Design review of a minibinder for an Acidobacteriaceae dehydratase

The binder covered a helix face, the neighboring strand edge and a histidine-bearing loop on a putative pterin-4-alpha-carbinolamine dehydratase from Acidobacteriaceae. All structures and effects on binding were computed, not measured.

Target sequence: MAQLTPKAIEERLSSLPAWKLQAPEIERVVEFSDFVAAMAFVNKVAEKAELAGHHPDIDIRYNRVRLALVTHDAGGLTERDFDLAASIEALL

Starting binder: GDDDDDLRYRAFMENLLRIVYLLKRRPSSERRITIENAGFLFTITIDPDGEPRIRIRPIDDDQ

Here is the predicted structure of the unmutated complex.
Amino acid sequence: MAQLTPKAIEERLSSLPAWKLQAPEIERVVEFSDFVAAMAFVNKVAEKAELAGHHPDIDIRYNRVRLALVTHDAGGLTERDFDLAASIEALL
Amino acid sequence: GDDDDDLRYRAFMENLLRIVYLLKRRPSSERRITIENAGFLFTITIDPDGEPRIRIRPIDDDQ
Repeated sequence: MAQLTPKAIEERLSSLPAWKLQAPEIERVVEFSDFVAAMAFVNKVAEKAELAGHHPDIDIRYNRVRLALVTHDAGGLTERDFDLAASIEALL
Repeated sequence: GDDDDDLRYRAFMENLLRIVYLLKRRPSSERRITIENAGFLFTITIDPDGEPRIRIRPIDDDQ
């Protein structure tokens, strides 16, 4: 899959306002009431990632989850990153 | 891996709470575990304050 242009990235981010561009990645930070709730979310994210064949970097600090997406093989962001981000956002 | 003991991404993710629990019971000098499984790197630590930190990332080109 080819890298998205900066304009395409801007357009896709406009529909995902809770995600931020931290070049070359897009990033989402979510806070939960406790660690168990954070882990429940992370396990749902893992399910989406497996179905998509595309996996985020995941960093969990107790109740706080950071997700980062990029397509390394493309050298940047692709539709796969944004499609997975949208699927993850639907869990919230 | 093979069947139900498979350390596949999802199977391992589902066991993370159990791993955190077991790690908290280890001596403070052993409060870190790093596992490479099926193209993913899992790092689990217990901070000095007793809080779990988990990092999961694809190893290179896998995503």

The binder's first helix lay across the target from Phe35 to Glu50, and its third strand paired with target Ile58, Ile60 and Tyr62. Below, residues belong to the binder unless assigned to the target.

Step 1. The mutation p.Asp61Gly replaced a tail residue lying near target Asp73. Predicted binding improved, and this became the current lead. Glycine made no lasting contact, so the gain probably came from relieving repulsion between the acids.

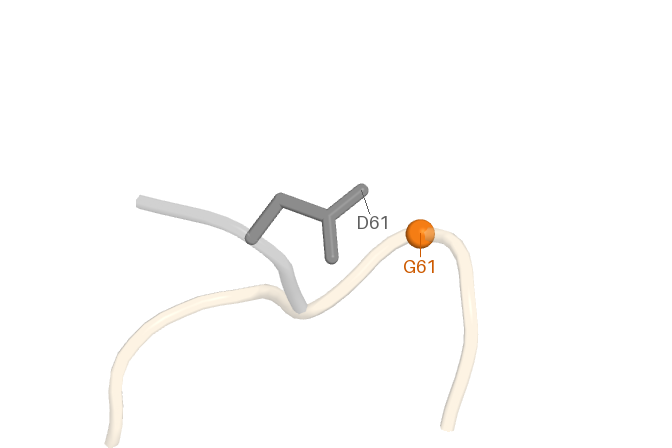
The site of p.Asp61Gly, with the old side chain gray and the new residue orange; target residues, blue in close-ups, are too distant to appear. Throughout, dashed lines are the polar contacts of just the one model drawn; the text follows the consensus of the predictions, so the two can differ.

Step 2. Leu22, which had no regular target partner, and Gln63, which grazed target His72, underwent p.Leu22Glu and p.Gln63Asn. Predicted binding improved greatly, and both were kept. Asn63 hydrogen-bonded to target His54, His55 and Val70 and rested against His72, while Glu22 stayed off the interface. Anchoring the tail plausibly helped, but neither mutation was tested alone.

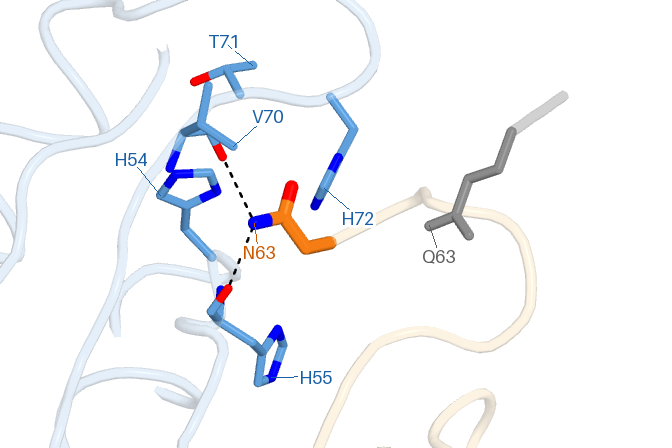
The mutation p.Gln63Asn beside target His54, His55, Val70, Thr71 and His72.

Step 3. This step combined p.Leu16Tyr, p.Ile56Leu and p.Asp62Leu. The old residues had respectively touched target Met39, paired with target Ile58 and sat near target Asp73. Predicted binding was sharply reduced. Leu56 kept the pairing and Leu62 reached target His55, but Tyr16 met target Phe35 instead, and the binder moved, pulling Tyr9 off target Ala46 and Glu50. Altered core packing may have unseated the helix.

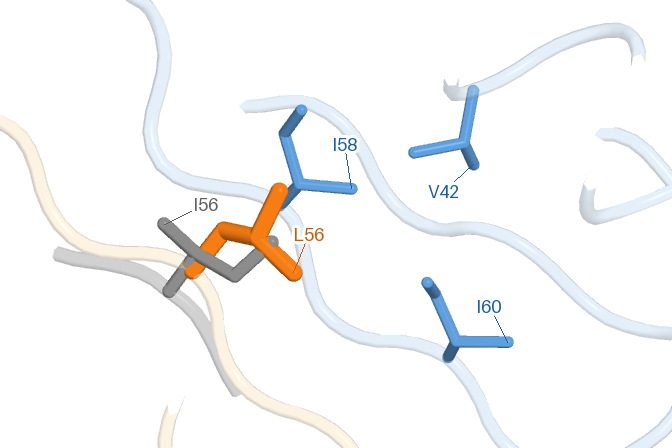
The mutation p.Ile56Leu with target Val42, Ile58 and Ile60.

Step 4. Next came p.Met13Ile, p.Arg53Thr and p.Ile56Met. Met13 had touched target Ala46, Arg53 had bridged to target Asp59 while lying against target Arg61, and Ile56 had paired with target Ile58. The result was a large reduction in predicted binding. Ile13 met target Asn43 instead, Thr53 lost the salt bridge, and Met56 kept its contacts. Reshaped hydrophobic side chains may have fitted less well, though no single cause was isolated.

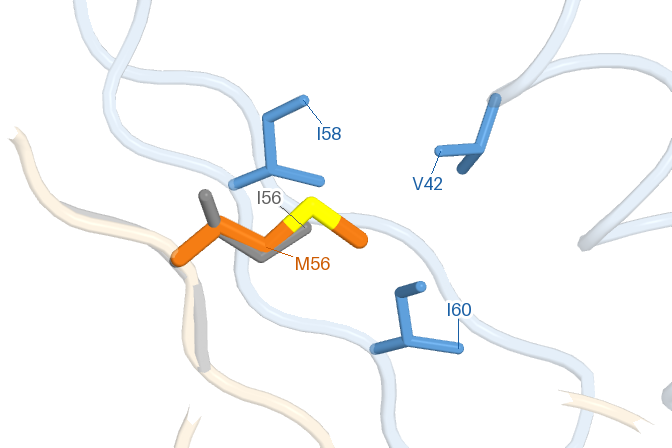
The mutation p.Ile56Met with target Val42, Ile58 and Ile60.

Step 5. With p.Leu16Val and p.Gly61His, the residues replaced were one resting on target Met39 and one brushing target His72. Predicted binding was reduced. Val16 still reached Met39, His61 found no partner, and Arg55 left target Asp59. Valine's weaker helix propensity or the loss of glycine's flexibility could have been responsible.

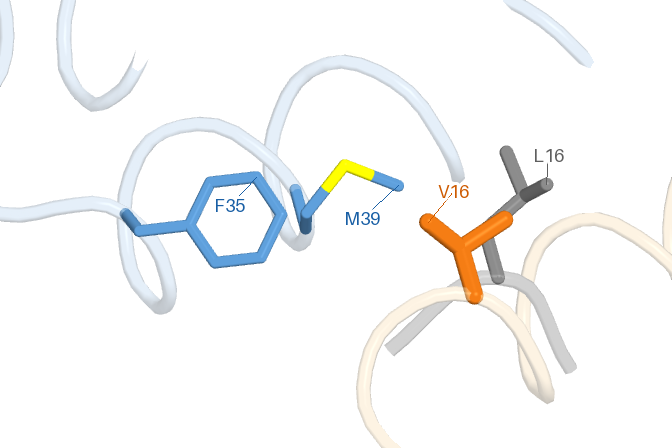
The mutation p.Leu16Val near target Phe35 and Met39.

Step 6. The mutations were p.Glu14Arg, p.Phe40Gln and p.Asp62Asn. Glu14 had made a backbone hydrogen bond to target Asn43, Phe40 had leaned on target His55, and Asp62 had neighbored target Asp73. Together they reduced predicted binding. Arg14 kept the bond and Asn62 shed the charge repulsion, but Gln40 only skimmed His55, suggesting that the aromatic ring was missed.

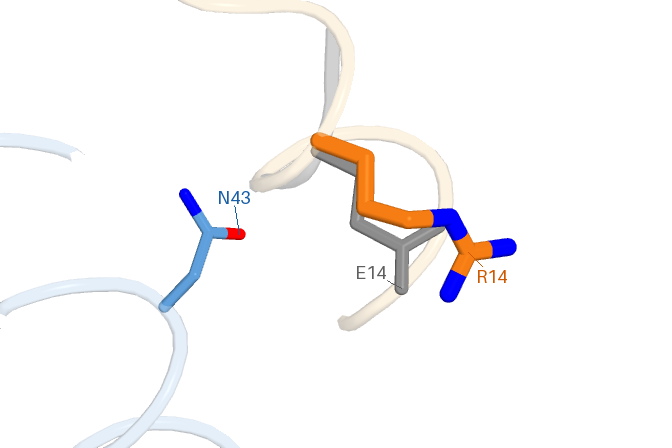
The mutation p.Glu14Arg beside target Asn43.

Step 7. Here p.Leu17Trp, p.Arg53Ser and p.Ile54Val were combined. On the target, Leu17 had touched Phe35 and Val36, Arg53 had met Asp59 and Arg61, and Ile54 had contacted Phe35, Met39 and Ile60. Predicted binding was heavily reduced. Trp17 lost its contacts, Ser53 made only glancing ones, and Val54 retained just target Ile60. Poorer coverage around target Phe35 was a likely cause.

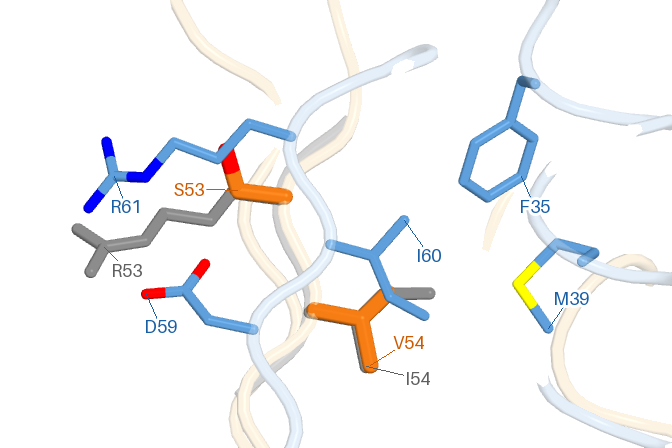
The mutations p.Ile54Val and p.Arg53Ser with target Phe35, Met39, Asp59, Ile60 and Arg61.

Step 8. The pair p.Ile54Gly and p.Arg55Ile altered the strand where Ile54 met target Phe35, Met39 and Ile60, and Arg55 lay on target Asp59. Predicted binding was reduced. Gly54 kept only its backbone bond to Ile60, Ile55 made little contact, and the binder settled differently, with Tyr9 leaving target Ala46 and Glu50. Backbone pairing apparently could not replace hydrophobic filling.

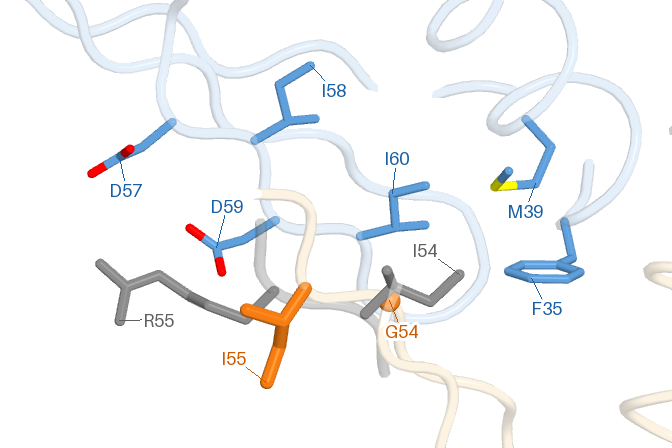
The mutations p.Ile54Gly and p.Arg55Ile with target Phe35, Met39 and Asp57 through Ile60.

Step 9. This step introduced p.Leu17Tyr, p.Gly61His and p.Asn63Tyr. Leu17 had covered target Phe35 and Val36, Gly61 had grazed target His72, and Asn63 had bonded to target His54, His55 and Val70. A steep reduction in predicted binding followed. Tyr17 kept the leucine's partners, but neither His61 nor Tyr63 held the target, pointing to release of the tail as a likely cost.

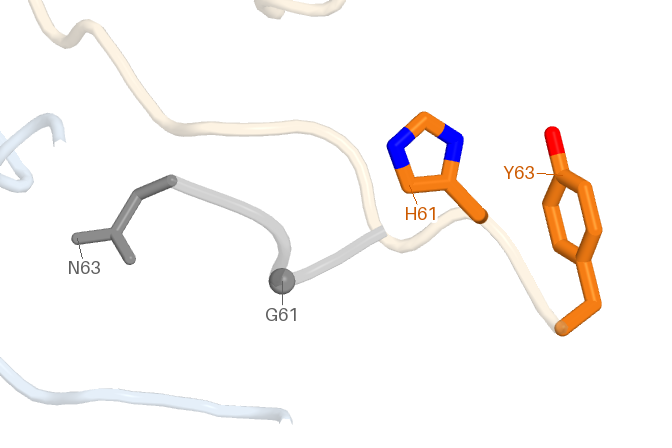
The mutations p.Asn63Tyr and p.Gly61His, with no target residue close enough to draw.

Step 10. The mutations p.Tyr21Asn and p.Arg53Leu replaced a marginal contact with target Val36 and the arginine beside target Asp59 and Arg61. Predicted binding was essentially unchanged, and the current lead stayed. Asn21 had no partner. Leu53 lay against Arg61 without repulsion, while Arg57 took over the bridge to Asp59, perhaps balancing the loss.

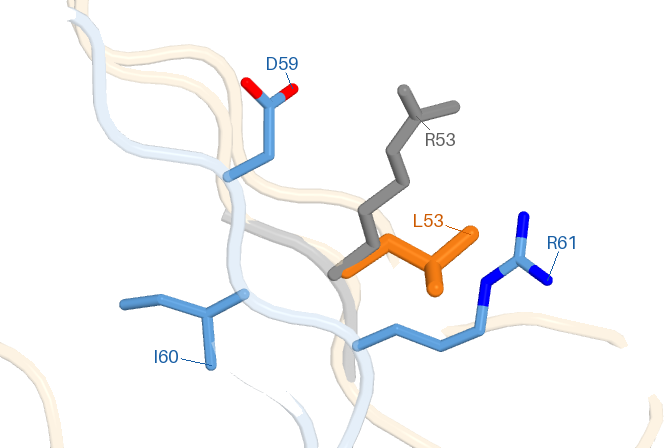
The mutation p.Arg53Leu with target Asp59, Ile60 and Arg61.

Step 11. Ile33, away from the interface, and Arg53, beside target Asp59 and Arg61, underwent p.Ile33Leu and p.Arg53Glu. Predicted binding improved, making this the current lead. Glu53 formed a salt bridge with target Arg61, and Arg57 again engaged target Asp59. Turning repulsion into attraction was the likeliest reason, although Leu33 could have acted through the fold.

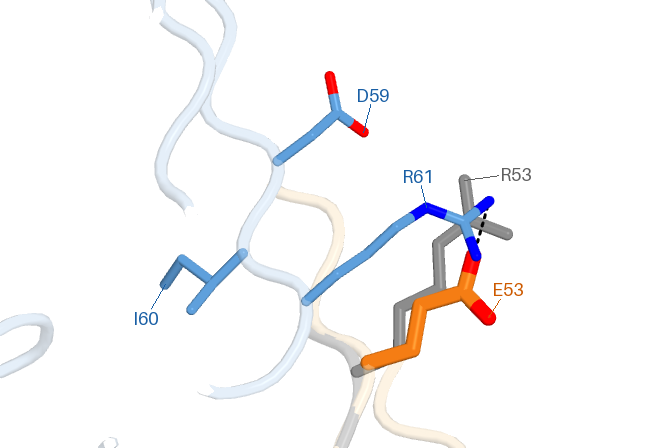
The mutation p.Arg53Glu with target Asp59, Ile60 and Arg61.

Step 12. Next were p.Asp3Val, p.Leu7Ala and p.Asn63Gln. Asp3 had been free, Leu7 had skimmed target Glu50, and Asn63 had held target His55, Val70 and His72. Predicted binding showed no real change, so none was kept. Val3 and Ala7 remained peripheral, and Gln63 gripped the same region. Either amide apparently sufficed here, which cautioned against crediting step 2 to asparagine alone.

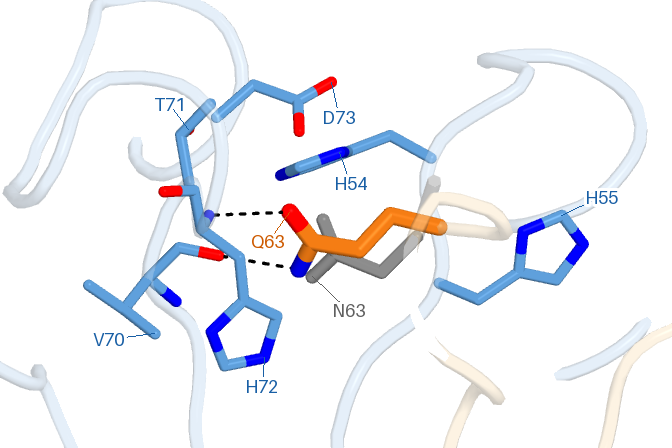
The mutation p.Asn63Gln with target His54, His55 and Val70 through Asp73.

Step 13. This step joined p.Arg8Ser, p.Arg10Leu and p.Glu51Leu. Arg8 had lacked a partner, Arg10 had lain over target Ala46, Glu47 and Glu50, and Glu51 had touched target Tyr62. Predicted binding was improved, and all three entered the current lead. Their partners stayed the same, while Glu14 lost its bond to target Asn43. Leucine may have suited the nonpolar parts of these surfaces better, but the contacts did not establish why.

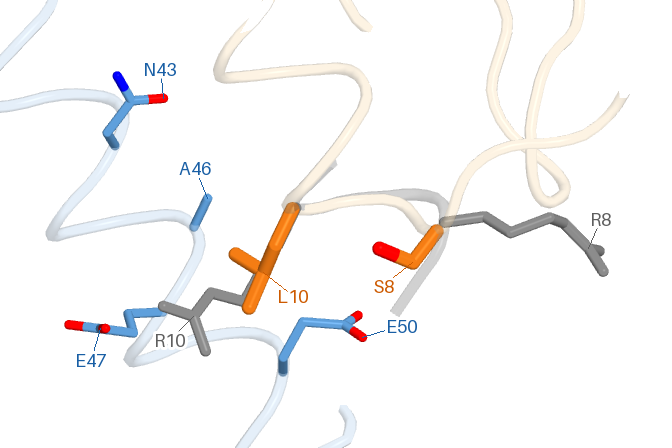
The mutations p.Arg10Leu and p.Arg8Ser with target Asn43, Ala46, Glu47 and Glu50.

Step 14. The strand received p.Glu53Arg, p.Ile54Glu and p.Arg57Glu. Glu53 had bridged to target Arg61, Ile54 had touched target Phe35 and Ile60, and Arg57 had bridged to target Asp57 and Asp59. Predicted binding was greatly reduced. Arg53 and Glu57 now faced their own kind of charge, although Arg55 picked up the target's aspartates. Glu54 sat among target Phe35, Met39 and Ile60, where burying an acid was probably costly.

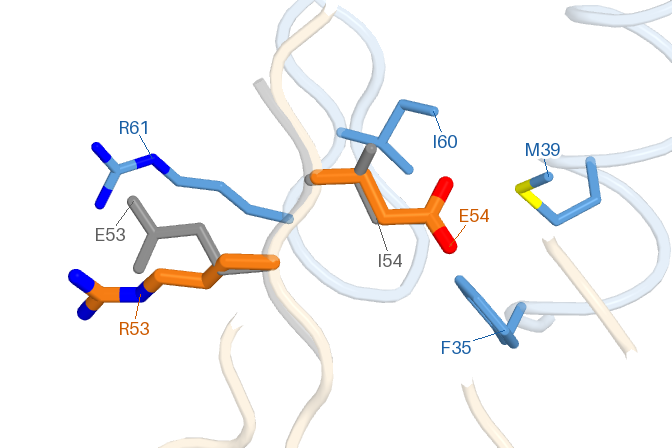
The mutations p.Ile54Glu and p.Glu53Arg with target Phe35, Met39, Ile60 and Arg61.

Step 15. The mutations p.Pro52Asp and p.Arg57Asn replaced the proline nestled against target Phe35 and Tyr62 and the arginine bridging to target Asp57 and Asp59. They strongly reduced predicted binding. Asp52 kept the backbone bond to Tyr62 but lost the aromatic packing, and Asn57 traded salt bridges for a hydrogen bond to Asp57. A charge was probably a poor substitute for proline's nonpolar ring.

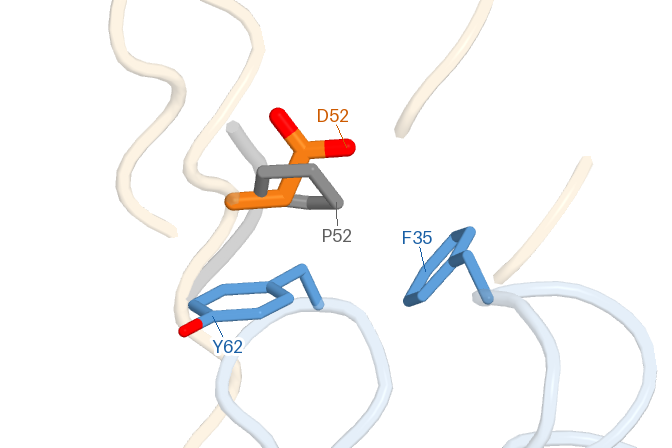
The mutation p.Pro52Asp with target Phe35 and Tyr62.

Step 16. The single mutation p.Ser29Ala changed a loop residue that did not engage the target. Predicted binding remained about level, and the current lead was retained. Alanine made no contact either, consistent with a position outside the interface.

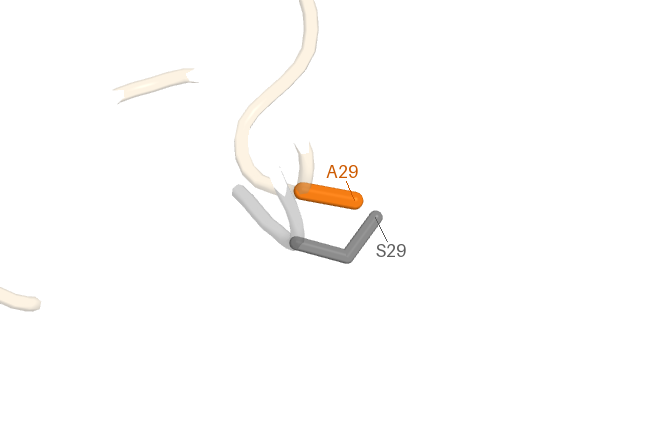
The mutation p.Ser29Ala, with no target residue close enough to draw.

Step 17. The pair p.Ile54Val and p.Arg57Glu altered the contacts with target Phe35 and Ile60 and the bridges to target Asp57 and Asp59. Predicted binding was effectively unchanged, and neither was adopted. Val54 kept isoleucine's partners, while Glu57 lost the bridges and lay near target Asp57. This tolerance suggested that Arg57 was dispensable and that the losses in steps 7, 14 and 15 owed more to their other mutations.

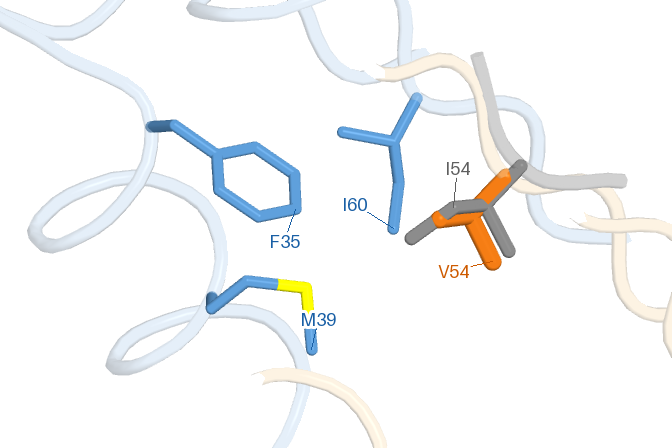
The mutation p.Ile54Val with target Phe35, Met39 and Ile60.

The best design was that of step 13, carrying the mutations from steps 1, 2, 11 and 13. Its predicted binding was much improved over the start, with a confidently modelled interface.

Final binder: GDDDDDLSYLAFMENLLRIVYELKRRPSSERRLTIENAGFLFTITIDPDGLPEIRIRPIDGDN

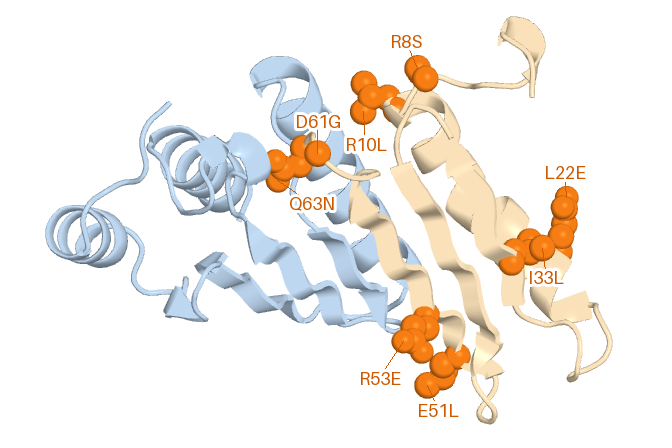
The final complex, with the target pale blue, the binder pale orange and side chains that differ from the start as orange spheres.

Overall, the predictions favored a binder strand paired with target Ile58, Ile60 and Tyr62, with nonpolar side chains covering target Phe35 and Met39. That meant proline at 52, isoleucine or valine at 54, isoleucine at 56, and leucine at 16 and 17. Tyr9, Leu10 and Met13 covered the region around target Ala46, Phe40 met target His55, and Leu51 met target Tyr62. At the edges, the predictions favored glutamate at 53 opposite target Arg61, glycine at 61, and asparagine or glutamine at 63 to hold target His55, Val70 and His72.

The predictions disfavored designs with an acid at 52 or 54, glycine at 54, large aromatics at 16, 17 or 63, or an acid at 61 near target Asp73. Except for the last, these preferences came from combined mutations, so their individual weights remained uncertain.